# A nanobody against a fungal Tautomerase/MIF

A phenylalanine sits in a loop of our target, the Tautomerase/MIF protein from Pezizomycotina. Near it lie a helix bearing threonines and a leucine, and a charged patch of arginines. Let's follow a 116-residue nanobody as its side chains change against this surface. None of these binders has been made or assayed, and every structure and outcome is computed.

Here is the target: METNCAVCSPLPTAFEKARTATVFTRLETRHSHQELKAAFDATPDVSQTFCLSVNNVILVFSASSDDHTALTGKVLQMLQDRSMRADIRRCVFNAAKSSDAGVRLDQIGDHKVYLVINEGVPGH

And here is the starting nanobody: QLQLVESGGGLVQAGGSMRLSCAASGSIKGMILGWHRQAPGKQRELVAAILGGVTLYDDSVKGRFTISRDNTKNTVYLQMNSLKVEDTAVYYCARQHGSSGGYNYWGQGTQVTVSS

The two are predicted to dock like this:
């Protein structure tokens, strides 16, 4: 099941930060959305302020490239601490747009509904 | 513009070891760096990456290859152990980018040939 919210008020901070971010990284895993959510719930330092998950994918985002590597490292460390792994060949690092990382971010209506859609990356 | 130059390849017997080096023309601090390889007739593939003290490996090399870096020398290394004939390839060091490009300027790489 894709991560959707039919009615969200106020909008999640992570979604608003993702919409204004300039650097994106796709970490594709072999773990379900439920497993990833459990990992995030257990790791408050890796919060929804700089990443979102959809299906088996984690999108890491930031306002600048200077912080981005460190934020990506925190997410990868969270996965490794729980014996989880990203599939290196299916990851996309340091993309300029979320769509280049295969994730679409939509907001519908008077900003009450948001969608995070894993579209995949061509050639993956 | 950052330049990356690979060295350290050569001929080695299967089961052997080899260390590749990637010398950068400037600071690599804060960058995601990776080793790719390209065997004849195959596409270039990322096999190892290092970022923020965390390392990632393709399943085909995990446990045998170790990526590391020395920020004081602006150099990235790939320690390759238990080498197999299928590891034969030209190895390239590159800064990782998304699908929008970045390093279209692959260097000459360094040839690794593993003989049985």
């Amino acid at each position: 099941m894709e991560t959707n919210c039919a009615v969200c008020s106020p909008l999640p901070t992570a979604f608003e930060k993702a919409r204004t971010a300039t650097v994106f990284t796709r970490l594709e895993t072999r773990h379900s959305h439920q497993e990833l959510k459990a990992a995030f719930d257990a790791t408050p330092d890796v919060s929804q302020t700089f990443c979102l998950s959809v299906n088996n994918v984690i999108l890491v985002f930031s306002a600048s490239s200077d912080d981005h590597t460190a934020l990506t490292g925190k997410v990868l460390q969270m996965l490794q601490d729980r014996s989880m792994r990203a599939d290196i060949r299916r990851c996309v690092f340091n993309a300029a747009k979320s769509s280049d990382a295969g994730v679409r971010l939509d907001q519908i209506g008077d900003h009450k509904v948001y969608l995070v859609i894993n579209e995949g990356v061509p050639g993956h | 513009q950052l330049q990356l130059v690979e060295s350290g390849g050569g001929l080695v017997q299967a089961g052997g070891s080899m260390r590749l080096s990637c010398a950068a023309s400037g600071s690599i601090k804060g960058m995601i760096l990776g080793w790719h390889r390209q065997a004849p007739g195959k596409q270039r593939e990322l096999v190892a990456a290092i970022l923020g003290g965390v390392t990632l490996y393709d399943d085909s090399v995990k446990g045998r290859f170790t990526i590391s870096r020395d920020n004081t020398k602006n150099t990235v290394y790939l320690q390759m152990n238990s080498l197999k004939v299928e590891d034969t390839a030209v190895y390239y060091c590159a800064r990782q980018h998304g699908s929008s490009g970045g390093y279209n300027y692959w260097g000459q790489g360094t040839q690794v040939t593993v003989s049985s």

Numbering runs sequentially along each chain, without an antibody scheme. We compare each design with the baseline, the best design so far.

## The CDR3 backbone and the CDR2 face

We begin with Gly98Ser in the binder's CDR3, where the glycine makes a backbone hydrogen bond with that target phenylalanine, Phe93. Computed binding goes down. Serine loses the bond and only grazes the target's Asn94, Ala95 and Ala96, apparently gaining too little in exchange.

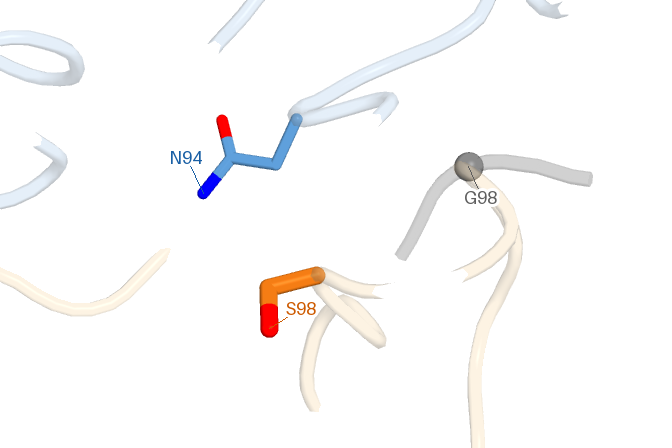
Gly98Ser near target Asn94, with the old binder overlaid on the new pose, the old side chain gray, the new one orange and the target blue. Only one of the repeated predictions is pictured each time, with dashes for its possible hydrogen bonds; only those that persist from model to model count as bonds in the text.

Next comes Asp58Ile in CDR2. The aspartate rests against target Arg89 and forms a salt bridge with it. This design scores far below the baseline, and no reliable pose emerges. Isoleucine cannot pair with a positive charge, so losing the bridge is a likely cause.

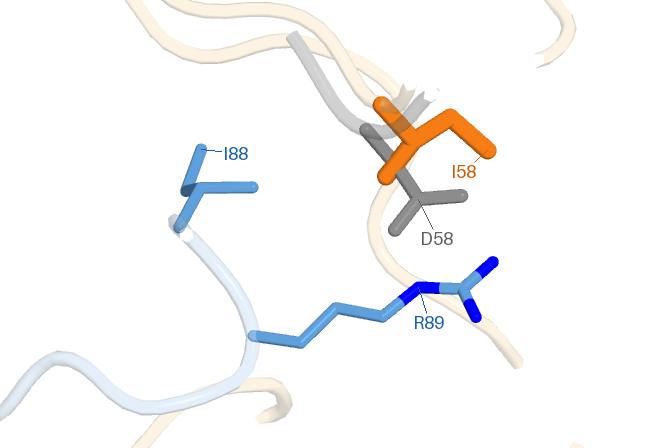
Asp58Ile beside target Ile88 and Arg89.

Now take Leu56Tyr + Tyr57Gln + Asp58Gly + Ser99Met. Binder Leu56 lies against target Leu76, Ile88 and Phe93, and Asp58 pairs with Arg89, while Tyr57 and Ser99 brush the target's Ile88 and Asp100, respectively. The modelled interaction gets much weaker, leaving the binder's placement uncertain. Disturbing both a nonpolar patch and a salt bridge could explain this, but we cannot single out one mutation.

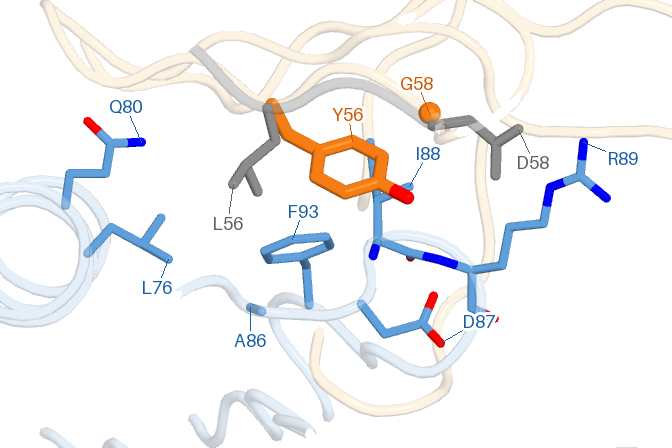
Leu56Tyr and Asp58Gly, overlaid on the earlier pose, near target Leu76, Ile88, Arg89 and Phe93.

## Around the target's Phe93 and Leu76

In CDR1, Ile32Tyr replaces a side chain that leans on target Phe93. Computed binding drops sharply. We have no trustworthy pose to inspect, though the tyrosine ring may be too large for the space.

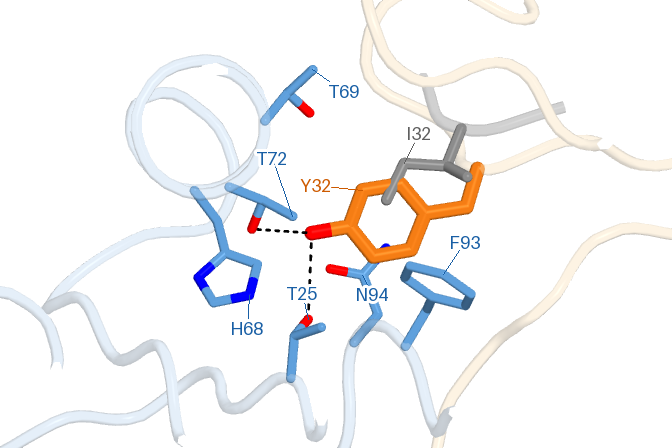
Ile32Tyr with target His68, Thr69, Thr72 and Phe93.

Leu56Trp changes only the binder leucine that meets target Leu76, Ile88 and Phe93. It scores far below the baseline, with no dependable placement. Tryptophan is also hydrophobic, which suggests that size and shape matter here too.

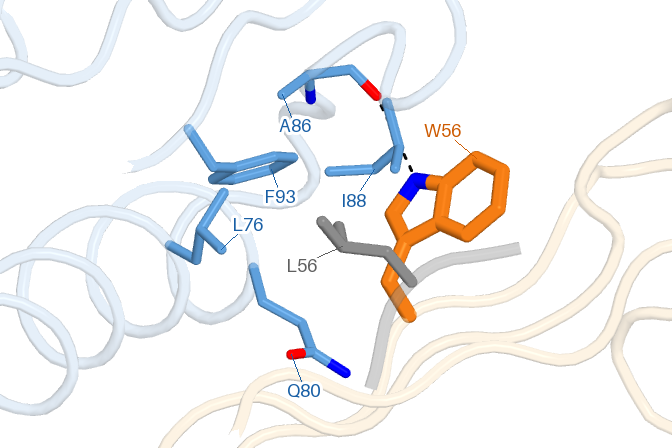
Leu56Trp among target Leu76, Ile88 and Phe93.

Consider Gly52Ser + Val54Tyr + Leu56Val + Asp58Gln. Binder Gly52 skims target Thr69, Val54 sits on target Gly73 and Leu76, and Leu56 and Asp58 hold the nonpolar and charged contacts we have met. The modelled interaction becomes far weaker, and the pose is unresolved. The salt bridge's charge is gone again, although altered packing may contribute as well.

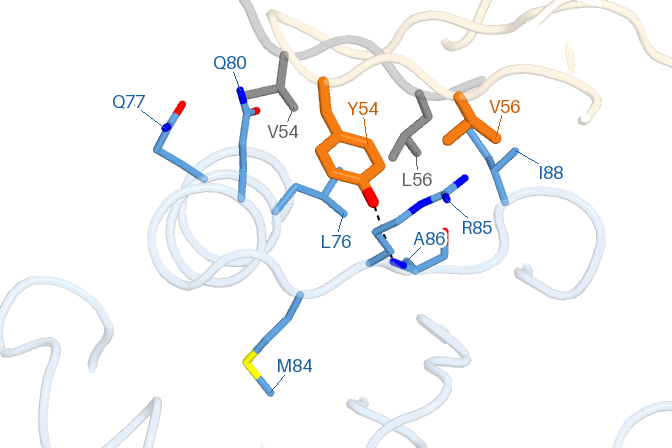
Val54Tyr and Leu56Val near target Leu76, Gln77, Gln80 and Ile88.

Back in CDR3, Gln96His puts a ring where glutamine rests against target Phe93. Computed binding goes down steeply. The new contacts cannot be assigned, but perhaps the rigid, polar ring fails to fit where a flexible chain does.

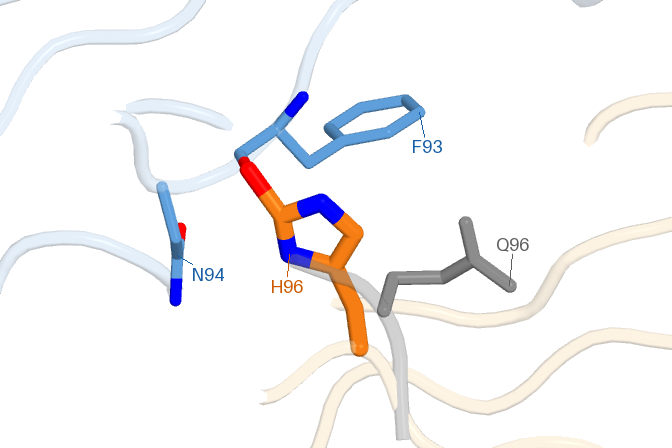
Gln96His beside target Phe93 and Asn94.

Gln96Leu swaps the same glutamine, Phe93's neighbour, for a branched hydrocarbon. The modelled interaction gets stronger, and this becomes our baseline. Leucine keeps the contact with target Phe93, and it probably suits that nonpolar ring better than either glutamine or histidine.

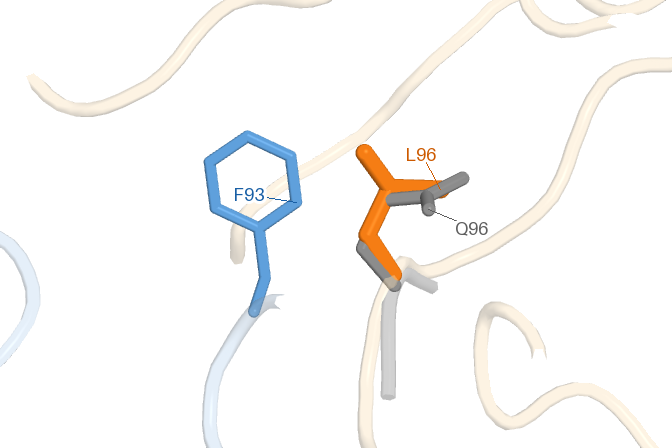
Gln96Leu against target Phe93.

## CDR3 along the target's Val92 and Asp100

With Leu96 in place, binder Ser99 lies against target Asp100, and the mutation is Ser99Ala. Computed binding is essentially unchanged, so we keep serine. Alanine touches target Val92 instead, seemingly an even trade.

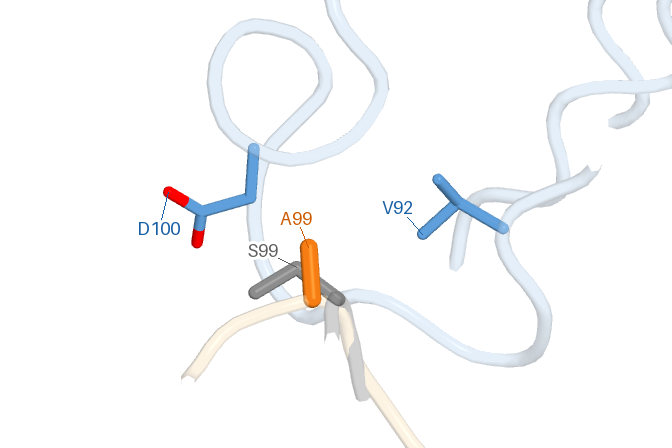
Ser99Ala with target Val92 and Asp100.

Gly98Tyr returns to the binder glycine, whose backbone now bonds with those of target Phe93 and Asn94. The design scores above the baseline and is carried forward. Tyrosine retains the Phe93 bond and lays its side chain across target Val92, Ala95 and Asp100. Elsewhere, the backbone of binder Leu96 gains a hydrogen bond to Asn94, and binder Tyr103 gains one to Phe93's backbone. Unlike serine, the ring may cover enough surface to steady the whole loop.

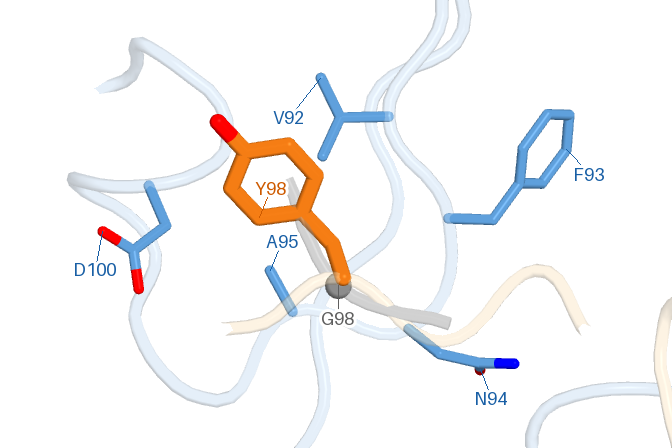
Gly98Tyr along target Val92, Phe93, Asn94, Ala95 and Asp100.

Tyr98Asp then exchanges that ring, lying on target Val92, Ala95 and Asp100, for a short acid. The modelled interaction weakens greatly. The backbone bond and Ala95 contact survive, but the new negative charge sits close to Asp100. Binder His97 also loses touch with target Asn94, and Tyr103 loses its hydrogen bond. Repulsion and reduced packing probably act together.

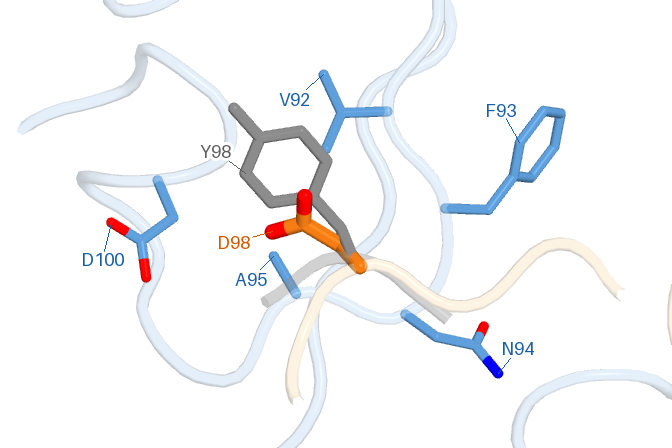
Tyr98Asp near target Val92, Phe93, Ala95 and Asp100.

## The target's Thr69 helix and Asn94

Gly52Ala adds a methyl group where CDR2 only just reaches target Thr69. It scores level with the baseline, and glycine stays. Alanine settles against Thr69, while binder Leu96 loses its backbone bond to target Asn94, so the effects may cancel.

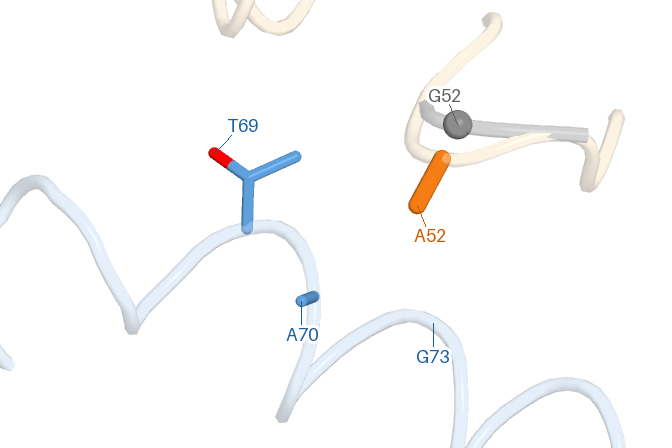
Gly52Ala beside target Thr69, Ala70 and Gly73.

Now for Leu51Val + Gly53Thr + His97Asp + Ser99Thr. Binder Leu51 contacts target Thr72 and Leu76, and His97 rests on target Asn94, while Gly53 and Ser99 have no lasting contact in this baseline. Computed binding goes up, and we keep all four mutations. Valine adds a contact with target Thr69, aspartate adds a hydrogen bond to Asn94, and neither new threonine engages the target steadily. Either added contact might help, but this design cannot separate them.

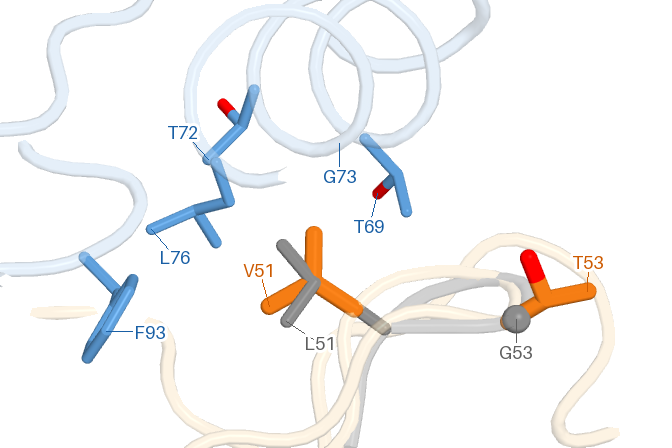
Leu51Val and Gly53Thr with target Thr69, Thr72, Gly73 and Leu76.

Asp97Ile replaces the binder aspartate that touches and hydrogen-bonds to target Asn94. The modelled interaction holds steady, and aspartate remains. Isoleucine keeps the contact without the bond, while binder Tyr98 and Tyr103 gain packing against target Pro122 and Phe93, respectively. The bond appears dispensable, at least when other contacts compensate.

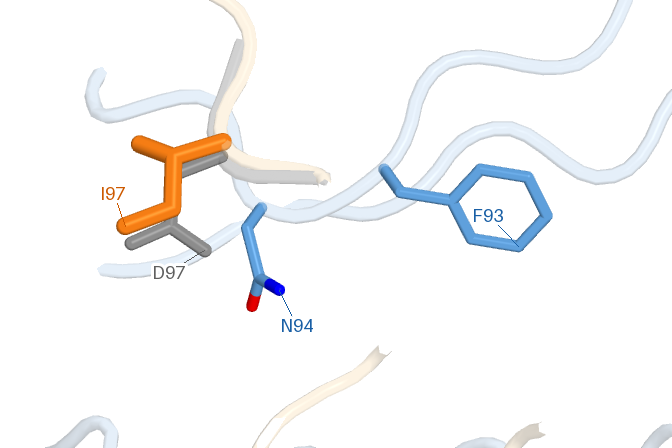
Asp97Ile next to target Phe93 and Asn94.

## CDR2 between the helix and the target's Ile88

Ala49Arg introduces a long, charged side chain where the binder's alanine lightly touches target Ile88. Computed binding falls a long way, and the model offers no convincing pose. There may be little room for bulk or charge beside this nonpolar patch.

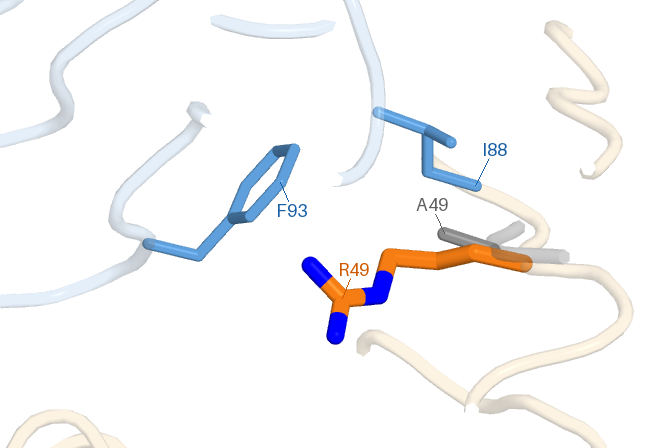
Ala49Arg near target Ile88 and Phe93.

Ala49Met + Val51Thr + Val54Gln + Asp58Val alters that alanine and three other CDR2 residues. Binder Val51 meets target Thr69, Thr72 and Leu76, and Val54 meets Gly73, Leu76 and Gln77. Asp58 bridges to target Arg89, touches Ile88 and lies near the similarly charged Asp87. The design scores far below the baseline, with its placement in doubt. More polar groups on the helix, crowding and the missing salt bridge are all plausible causes.

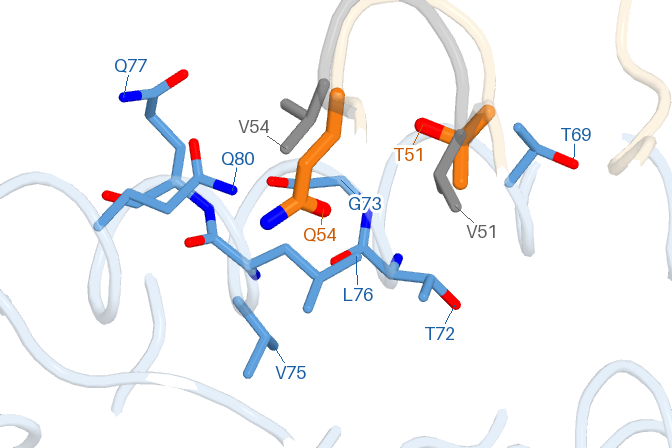
Val54Gln and Val51Thr, overlaid on the earlier pose, along target Thr69, Thr72, Gly73, Leu76 and Gln77.

Val51Ile lengthens the binder side chain resting on target Thr69, Thr72 and Leu76. Computed binding stays about the same, so valine is retained. Isoleucine keeps those partners and also reaches target Phe93. The contacts do not explain why that brings no gain.

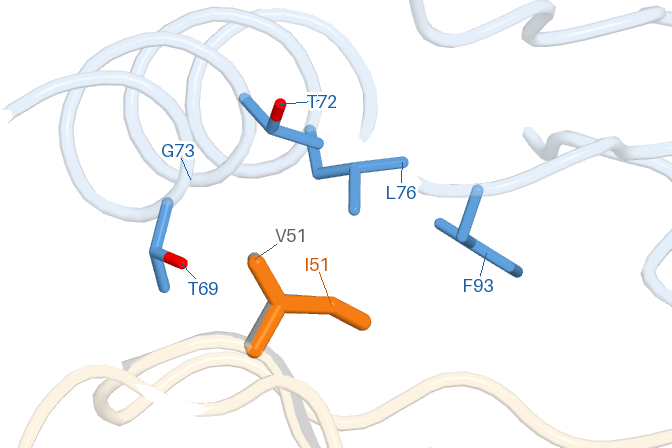
Val51Ile among target Thr69, Thr72, Leu76 and Phe93.

Take Ile32Asp + Ala49Arg + Tyr57Val + Asp58Glu. Binder Ile32 sits against target Thr69 and Phe93, Ala49 grazes Ile88, Tyr57 brushes Arg85 and Ile88, and Asp58 pairs with Arg89. The modelled interaction gets much weaker, and the pose shifts.

Binder Arg49 now contacts target Ile88 and Phe93 and hydrogen-bonds to the backbones of Ile88 and Cys91, while Val57's backbone bonds to target Arg85. But Asp32 scarcely reaches Phe93, and Glu58 makes no salt bridge despite keeping the charge. Binder Gly30 loses its bond to target Thr69, and Val51 leaves Thr72 and Leu76. The new contacts apparently cannot repay what the shift costs.

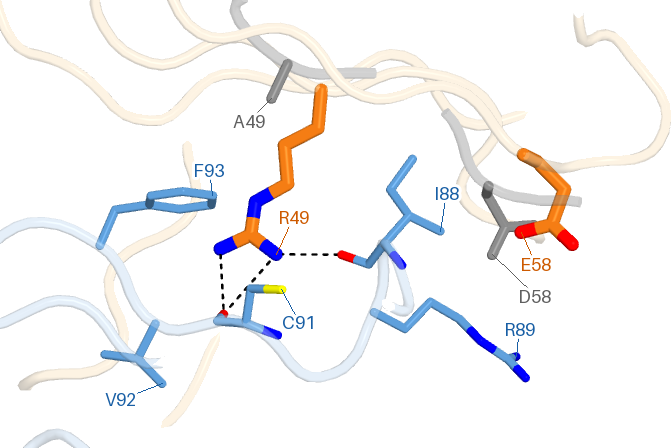
Ala49Arg and Asp58Glu with target Ile88, Arg89, Cys91 and Phe93.

## The whole interface

The best design carries Leu51Val + Gly53Thr + Gln96Leu + His97Asp + Gly98Tyr + Ser99Thr. It scores far above the starting nanobody, and its interface is predicted with confidence.

Its sequence is: QLQLVESGGGLVQAGGSMRLSCAASGSIKGMILGWHRQAPGKQRELVAAIVGTVTLYDDSVKGRFTISRDNTKNTVYLQMNSLKVEDTAVYYCARLDYTSGGYNYWGQGTQVTVSS

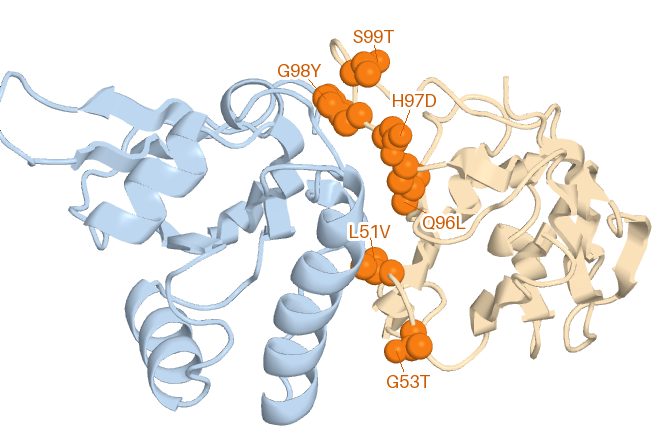
The final complex, with the target pale blue, the binder pale orange and side chains that differ from the start shown as orange spheres.

So what does this target want? In CDR3, the predictions favor leucine at binder position 96 against target Phe93, and tyrosine at 98, covering target Val92, Ala95 and Asp100 while its backbone bonds to Phe93. These are the two gains traced to single mutations. Positions 97 and 99, like 52 in CDR2, accept some variety.

Across CDR1 and CDR2, they favor medium-sized aliphatic side chains: Ile32 by target Phe93, valine or isoleucine at 51 and valine at 54 on the helix, and Leu56 against target Leu76 and Ile88. The evidence at 54 is less direct, since it never changes alone. At the charged patch, they favor keeping binder Asp58 opposite target Arg89. The framework's Glu45 and Asp59 also form salt bridges, with target Arg89 and Arg85 respectively, though neither is varied.

The predictions argue against large rings at binder positions 32 and 56, histidine at 96, arginine at 49, and serine or aspartate at 98. They favor a binder that preserves its compact nonpolar contacts and its salt bridge at 58, and adds aromatic surface where CDR3 runs along the target's loop.